# Mutating a minibinder against RecU

The target was the Holliday junction resolvase RecU from Inquilinus limosus.

Target sequence: MFEDHFTLMGKAAHVHRITDTAEVRGLNKTGFTKEQPSDFIVTENGVMYYAEVKSSSNPTSFPLSQIERGQRSAMIKQTAAGGLYFLFIHCLTKNIWFKVPAGVVLNAPKASLPWSSLNEYQWSIACKT

Starting binder sequence: SNEREVDPAALIITLYVLADRIKAGEKPELEFLNESDRQYEMGKAIAEAFMKEEGLTITITKENQ

Predicted starting complex, target first:
Amino acid sequence: MFEDHFTLMGKAAHVHRITDTAEVRGLNKTGFTKEQPSDFIVTENGVMYYAEVKSSSNPTSFPLSQIERGQRSAMIKQTAAGGLYFLFIHCLTKNIWFKVPAGVVLNAPKASLPWSSLNEYQWSIACKT
Amino acid sequence: SNEREVDPAALIITLYVLADRIKAGEKPELEFLNESDRQYEMGKAIAEAFMKEEGLTITITKENQ
């Protein structure tokens, strides 16, 4: 039944969750954790991107300090290589999700992104907590 | 206006986040903001299948219009 719903939507998506470092370490030869580029690797209709999930209770803006150094580095490297990186940002006070290209974050003129500046990236599905 | 499609990658990412919160003891709900019965039923079926595989249950609702 799950596969039928993917077929009916006309889209094929694979979401790979980057698991905690102990499990990934078993697959890596170094034996120690490196900073992960994101929470997820996604392939959607043949297009691959990294996806990172963030949330904030700030009522006016998303603070860029929530982006870890390793994640910021991955955004830069992926973008420079012509690849795709998205941040899925949850505004907790408005209960609104945004799917934001890394370029918007990397080119931000201030230390935060006003929620109003992200309206064009608003995703229509919301979660209540 | 036009019926919006469910974005399955974004929905699945959201479901992973919700599953983590449920496992941490929270009781989040999933509410679909758009009113299309077809899109709601499709998204609900994906969410239920996902949570069943995780051994979890979640309340799924459609926003009143």

All structures and binding effects described here were computed, not measured.

## E31S and N34A

Under E31S and N34A, predicted affinity moved upward. On the binder's strand, Glu31 had formed a salt bridge with the target's Lys128 and a backbone hydrogen bond with Ala126. Ser31 and the loop residue Ala34 only grazed the target, but the binder shifted, bringing its Leu18 against target Trp97 and its Arg21 into a hydrogen bond with His90. That new seating may explain the gain. This variant became the baseline.

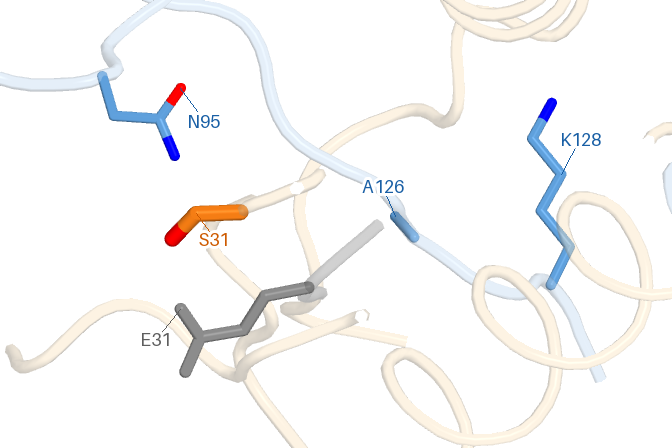
E31S beside Asn95, Ala126 and Lys128, with the old side chain gray, the new one orange and target residues blue. Throughout, dashed lines are the polar contacts of just the one model drawn; a bond that most other predictions lack is treated as absent in the text.

## I13T and L33I

The binder carrying I13T and L33I fell far short of the baseline in predicted binding, and had no reliable placement on the target. In the first helix, Ile13 had rested on the target's Phe40 and Phe88, an oily patch that a smaller, polar threonine probably suits poorly. The change to binder Leu33, a loop residue lying along target Gln122, Ser124 and Ile125, may also have contributed.

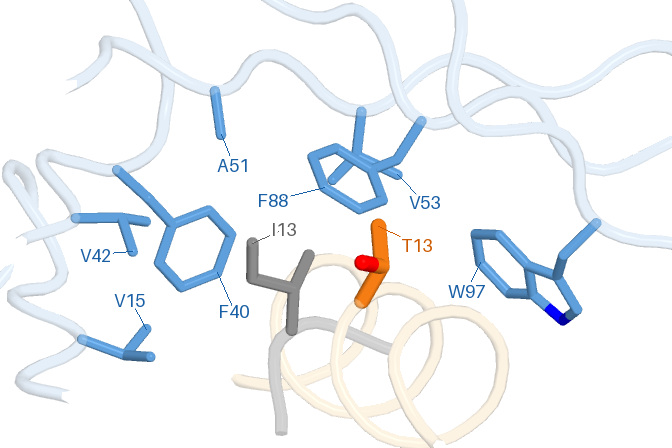
I13T overlaid on the earlier pose, near target Phe40, Val42 and Phe88.

## P8V and E29T

Once P8V and E29T were in place, the binder was predicted to bind much more tightly. The contacts did not clearly explain why. In the first helix, Val8 gave up the proline's packing on target Phe6 and Lys11, while Thr29 kept its loop's backbone hydrogen bond to target Asn95. The binder's Asp7 did gain a hydrogen bond to target Trp123. Both mutations were carried forward.

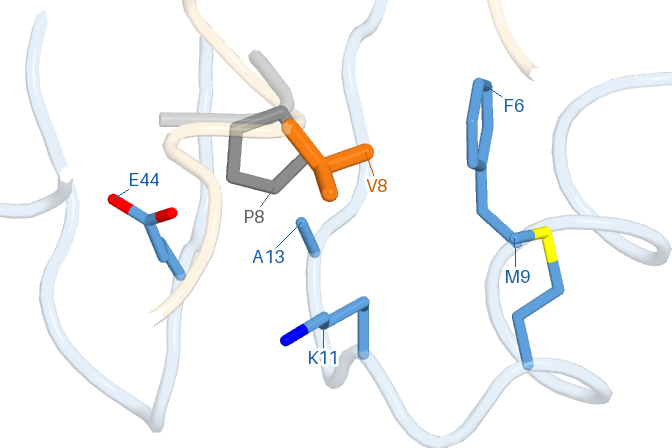
P8V with target Phe6, Met9 and Lys11.

## Y16F and F32D

With Y16F and F32D, binding was likely to be far poorer, and no dependable complex emerged. Helix residue Tyr16 had leaned on the target's Val15, Arg17 and Phe40, and strand residue Phe32 on its Trp123 and Ile125. Replacing a hydrophobic ring with a charge seems more disruptive than removing a hydroxyl, though the two were not tested apart.

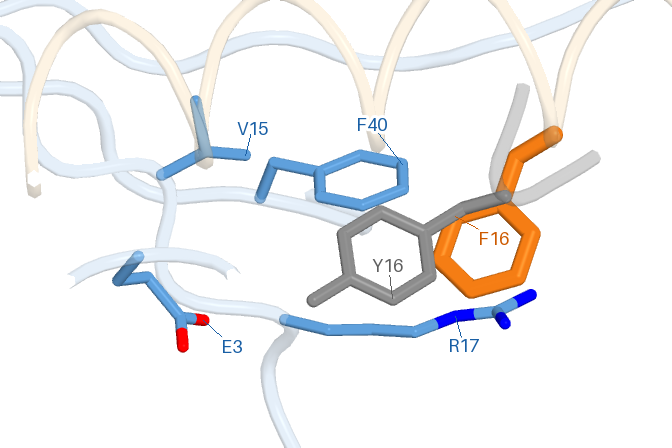
Y16F overlaid on the earlier pose, near target Val15, Arg17 and Phe40.

## D20K

All told, the D20K variant was predicted to bind no differently. Asp20, in the first helix, had formed a salt bridge with the target's Arg17, and lysine put a like charge there instead. The bridge was apparently dispensable, or offset by new contacts such as a hydrogen bond from binder Tyr16 to that arginine. The baseline kept Asp20.

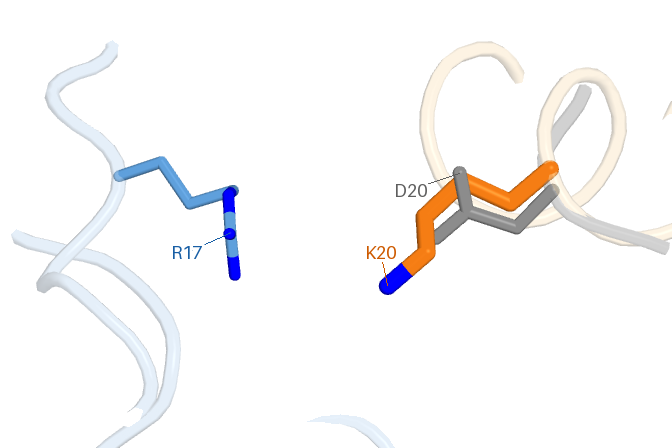
D20K next to target Arg17.

## L18F and D20T

In the models, the L18F and D20T variant bound far less strongly than the baseline. The binder shifted: Phe18 lost the leucine's packing on target Trp97, and Thr20 merely brushed target Arg17. Since losing that salt bridge had been tolerated with lysine, the bulkier ring at position 18 was the likelier cause.

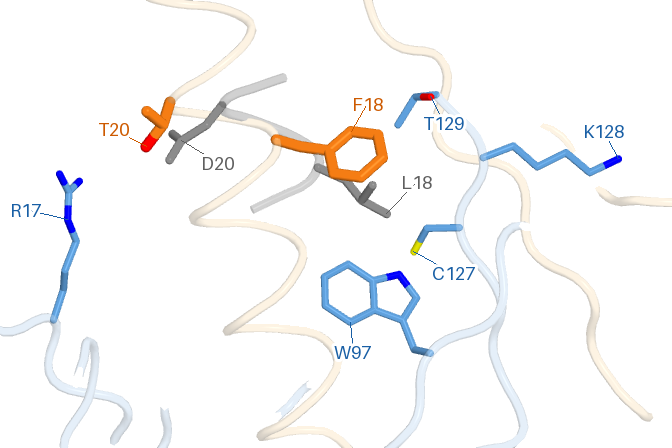
L18F and D20T with target Arg17, Trp97 and Lys128.

## V8R, A10E and L33V

Under V8R, A10E and L33V, computed affinity dropped sharply, leaving no credible pose. Val8 had made no lasting contact, but Ala10, in the same helix, had nestled against the target's Phe88 and Trp123. A long, charged glutamate probably fits badly there, although the added arginine and shortened residue 33 could share the blame.

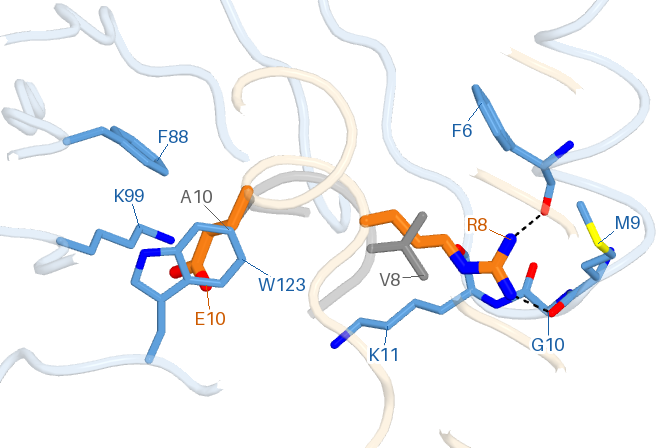
V8R and A10E near target Phe6, Phe88 and Trp123.

## L18P and A34Q

Carrying L18P and A34Q, the binder badly underperformed the baseline in predicted binding and could not be placed with confidence. Proline lacks the backbone NH that a helix needs, so it may have distorted the first helix while removing the leucine that met target Trp97. Binder Ala34 had only skimmed target Ile125.

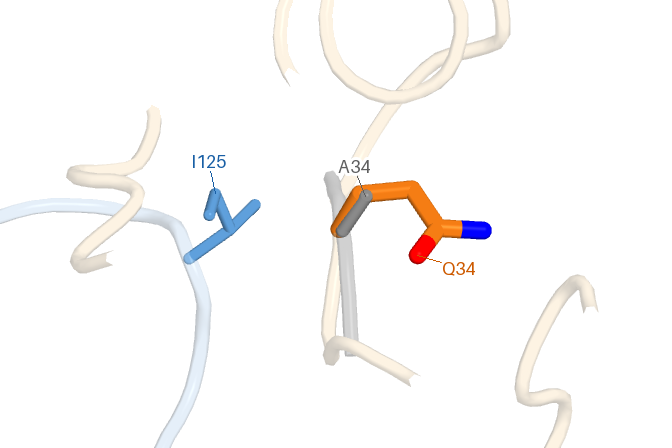
A34Q overlaid on the earlier pose, beside target Ile125.

## E3A, L30F and T59E

Once E3A, L30F and T59E were introduced, the modelled binder held the target more tightly. Leu30, on the binder's strand, had made no persistent contact, whereas Phe30 reached the target's Trp97 and Trp123. This aromatic packing is a plausible source of the gain, as the loop residues Ala3 and Glu59 made little or no contact, but it was not isolated. All three joined the baseline.

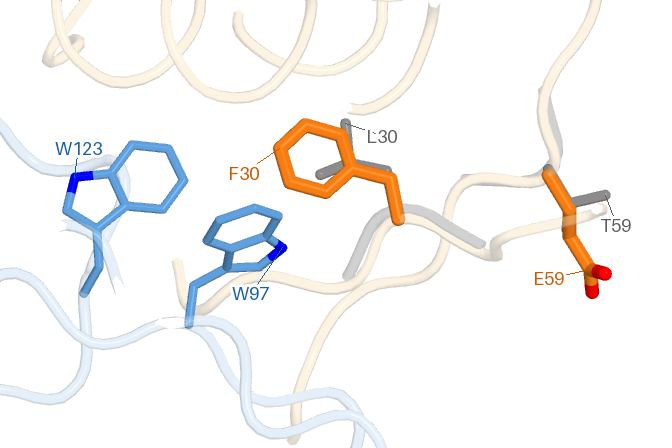
L30F and T59E, with target Trp97 and Trp123.

## R4T, A10S and T29E

With R4T, A10S and T29E, binding was expected to be comparable. Ser10 preserved the alanine's packing on target Phe88 and Trp123 and added a hydrogen bond to Lys99, suggesting room for a small polar group. In the binder's loops, Thr4 lost the arginine's glancing contacts, and Glu29 lost the backbone hydrogen bond to target Asn95. None was kept.

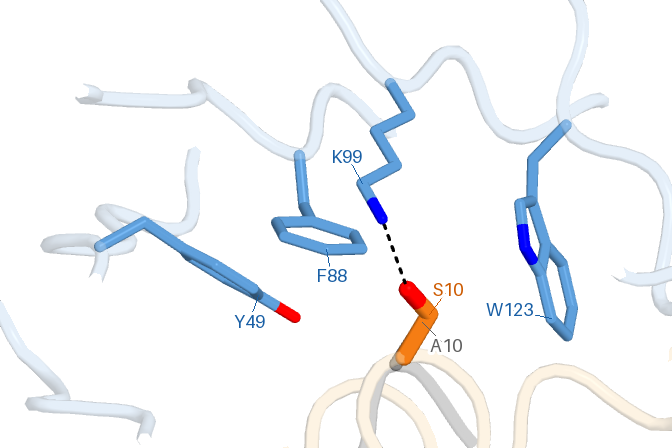
A10S among target Phe88, Lys99 and Trp123.

## T14N and V17L

Overall, the T14N and V17L variant was predicted to bind far more weakly, without a trustworthy pose. In the first helix, Thr14 had touched the target's Trp97, and Val17 its Phe40 and Val53. Asparagine may have been too polar for this hydrophobic surface, or leucine too long for the valine's space.

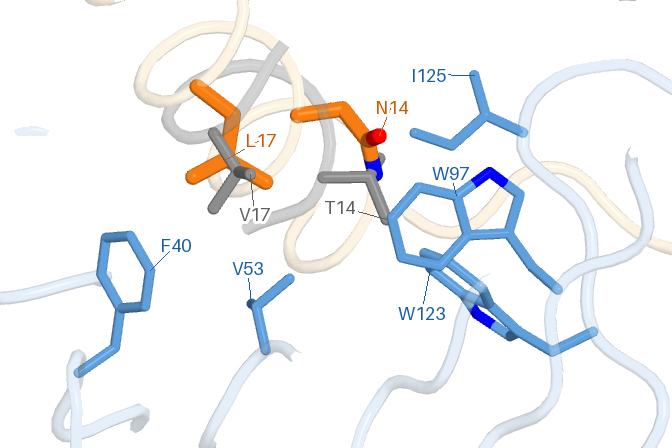
T14N and V17L with target Phe40, Val53 and Trp97.

## F32G and E35R

The calculations suggested that the F32G and E35R variant bound much less strongly than the baseline. Glycine removed the ring that had covered target Trp123 and Ile125, while arginine turned the binder loop's salt bridge with target Lys128 into a meeting of like charges. Either could have driven the accompanying shift in pose, which cost the binder several other contacts.

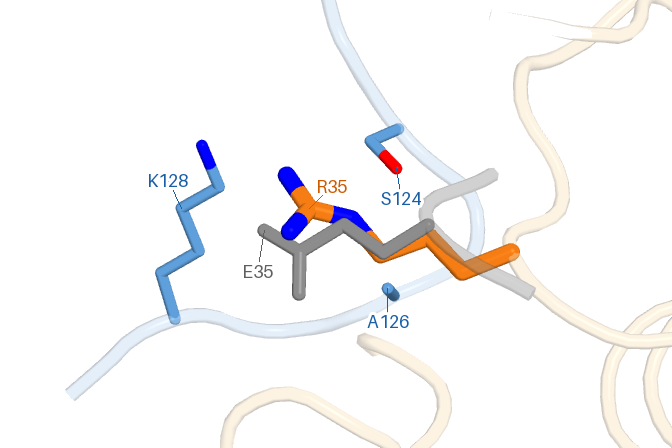
E35R near target Ser124, Ala126 and Lys128.

## R4Q, F30M and L33F

Under R4Q, F30M and L33F, predicted affinity moved downward. Met30 did not maintain the ring's packing on target Trp97 and Trp123, and Phe33 lost the leucine's snug contacts and backbone hydrogen bond to target Ile125. Gln4, like the arginine before it, hardly engaged. The binder's grip around positions 30 and 33 probably loosened.

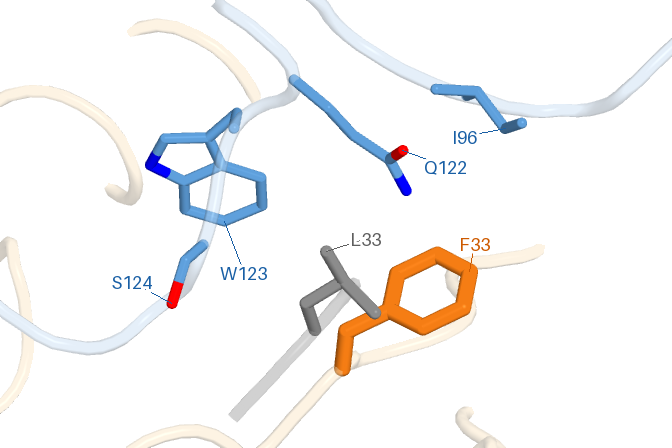
L33F with target Ile96, Gln122 and Ser124.

## E5T and L33H

The binder bearing E5T and L33H trailed the baseline by a wide margin in computed binding. Thr5 lost a backbone hydrogen bond to target Cys127, and His33 kept the one to Ile125 but no longer packed against Gln122. Binder Asp7 also lost its hydrogen bonds to target Trp123 and Ile125, so a weaker hold on this target loop may have been responsible.

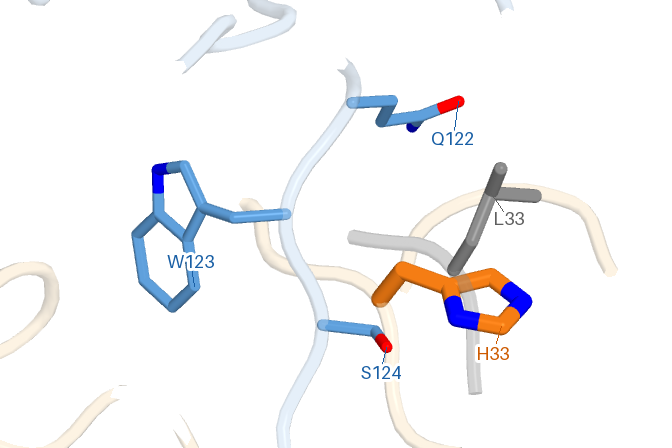
L33H beside target Gln122, Trp123 and Ser124.

## F50M

Once F50M was made, the binder was predicted to bind as before. In the second helix, methionine lay against the target's Phe2 just as phenylalanine had, suggesting that this contact did not require a ring. Phe50 stayed in the baseline.

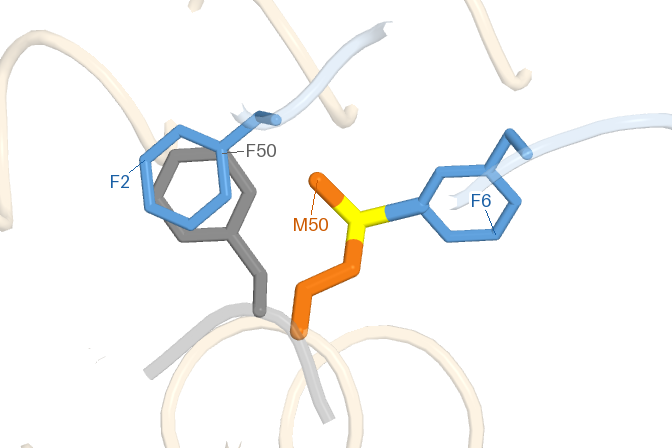
F50M near target Phe2 and Phe6.

## I13W and R21T

With I13W and R21T, binding was likely to be much poorer, and the models found no convincing pose. Binder Ile13 had fitted against target Phe40, Val42 and Phe88, where tryptophan may be too large. Threonine also removed the arginine, further along the helix, that had hydrogen-bonded to target His90.

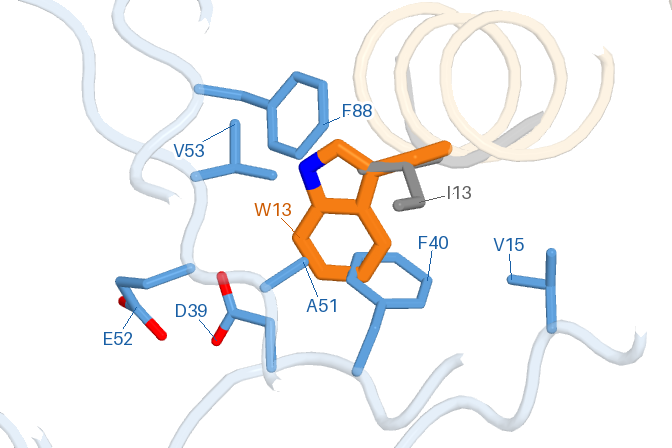
I13W overlaid on the earlier pose, near target Phe40, Val53 and Phe88.

## D7L and V17L

Taken together, D7L and V17L made predicted binding far weaker and left the pose unresolved. Although close to the target's like-charged Glu44, the binder's loop residue Asp7 had formed a salt bridge with Lys99 and a hydrogen bond with Trp123, which a leucine side chain cannot supply. V17L had also appeared in an earlier poor variant, so either mutation could have been the cause.

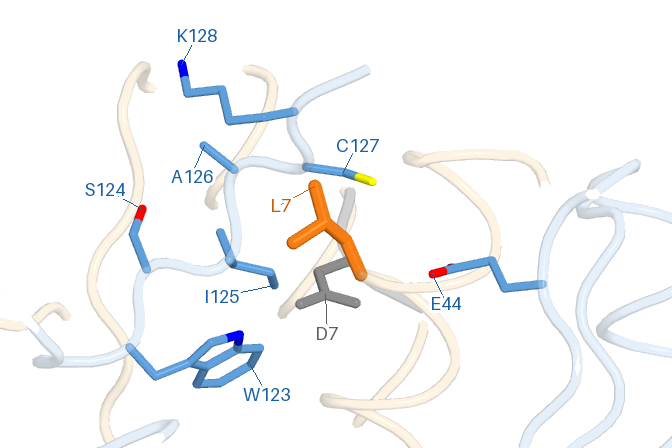
D7L overlaid on the earlier pose, near target Glu44, Trp123 and Ile125.

## V8P and T14I

It seemed from the models that the V8P and T14I variant bound about as strongly as the baseline. Pro8 traded the valine's contact with target Phe6 for Leu8 and Met9, while Ile14 reached target Trp123 as well as Trp97. Elsewhere, binder Ile12 came away from target Val15. Gains and losses may have cancelled, and the baseline stood.

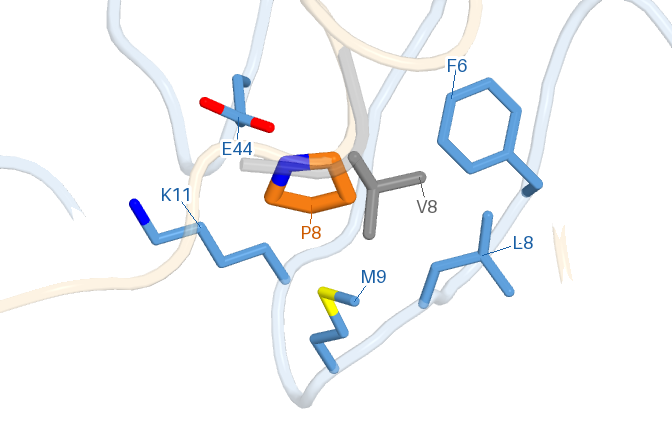
V8P with target Phe6, Leu8, Met9 and Lys11.

## T14I

Under T14I alone, predicted affinity rose. Threonine had met only the target's Trp97, while isoleucine packed against both Trp97 and Trp123. Exchanging a hydroxyl for hydrocarbon probably suited these rings, and the gain came despite binder Glu35 losing its salt bridge to target Lys128. The result also suggested that V8P had offset this benefit. T14I was kept.

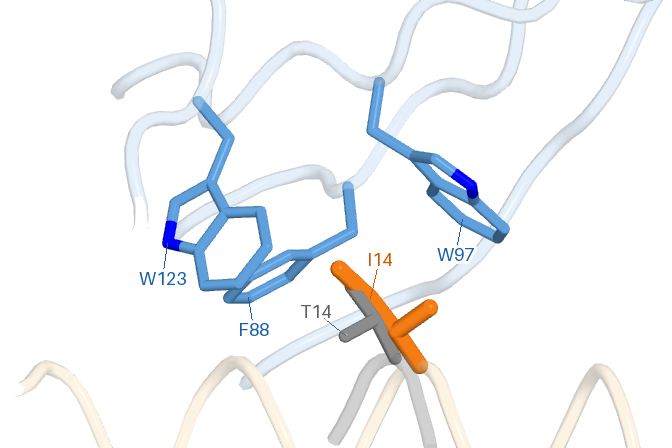
T14I among target Phe88, Trp97 and Trp123.

## The final design

The best design combined E3A, P8V, T14I, E29T, L30F, E31S, N34A and T59E. It had a confidently modelled interface and was predicted to bind far better than the starting binder.

Final binder sequence: SNAREVDVAALIIILYVLADRIKAGEKPTFSFLAESDRQYEMGKAIAEAFMKEEGLTIEITKENQ

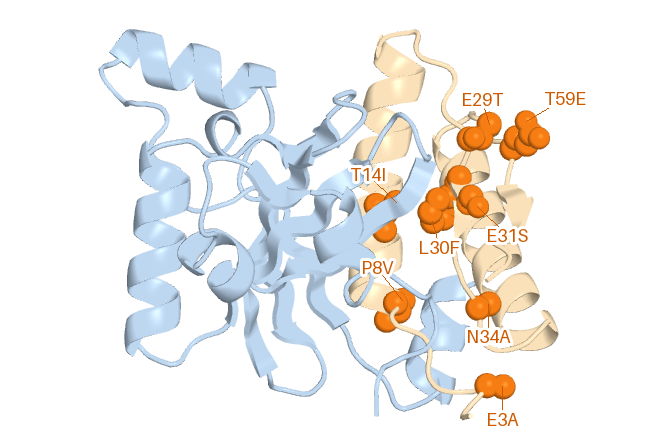
The final complex, with the target pale blue, the binder pale orange and the side chains that differ from the start as orange spheres.

## What this target wants

Above all, the predictions favor hydrophobic cover for the target's Trp97 and Trp123, supplied by binder Ile14, Leu18, Phe30 and Phe32. Only Ile14's benefit was shown in isolation, so the other preferences here rest largely on combined mutations.

Along the first helix, the models favor a close fit: a small residue at position 10 against target Phe88 and Trp123, isoleucine at 13 against Phe40, Val42 and Phe88, and valine at 17 against Val53. Binder Tyr16 covered target Val15 and Phe40 alongside them.

The polar contacts that appear worth preserving are those of binder Asp7 with target Lys99 and Trp123, and the backbone hydrogen bonds from binder Asp7 and Leu33 to target Ile125. Every variant that replaced Leu33 scored worse in predicted binding. By contrast, the salt bridges to target Arg17 and Lys128 looked expendable, and binder position 50 accepted methionine.

The predictions argue against charge at binder positions 10 and 32, extra bulk at 13, 17 and 18, more polar residues at 13 and 14, proline in the middle of the first helix, and removing the ring at 30 or 32.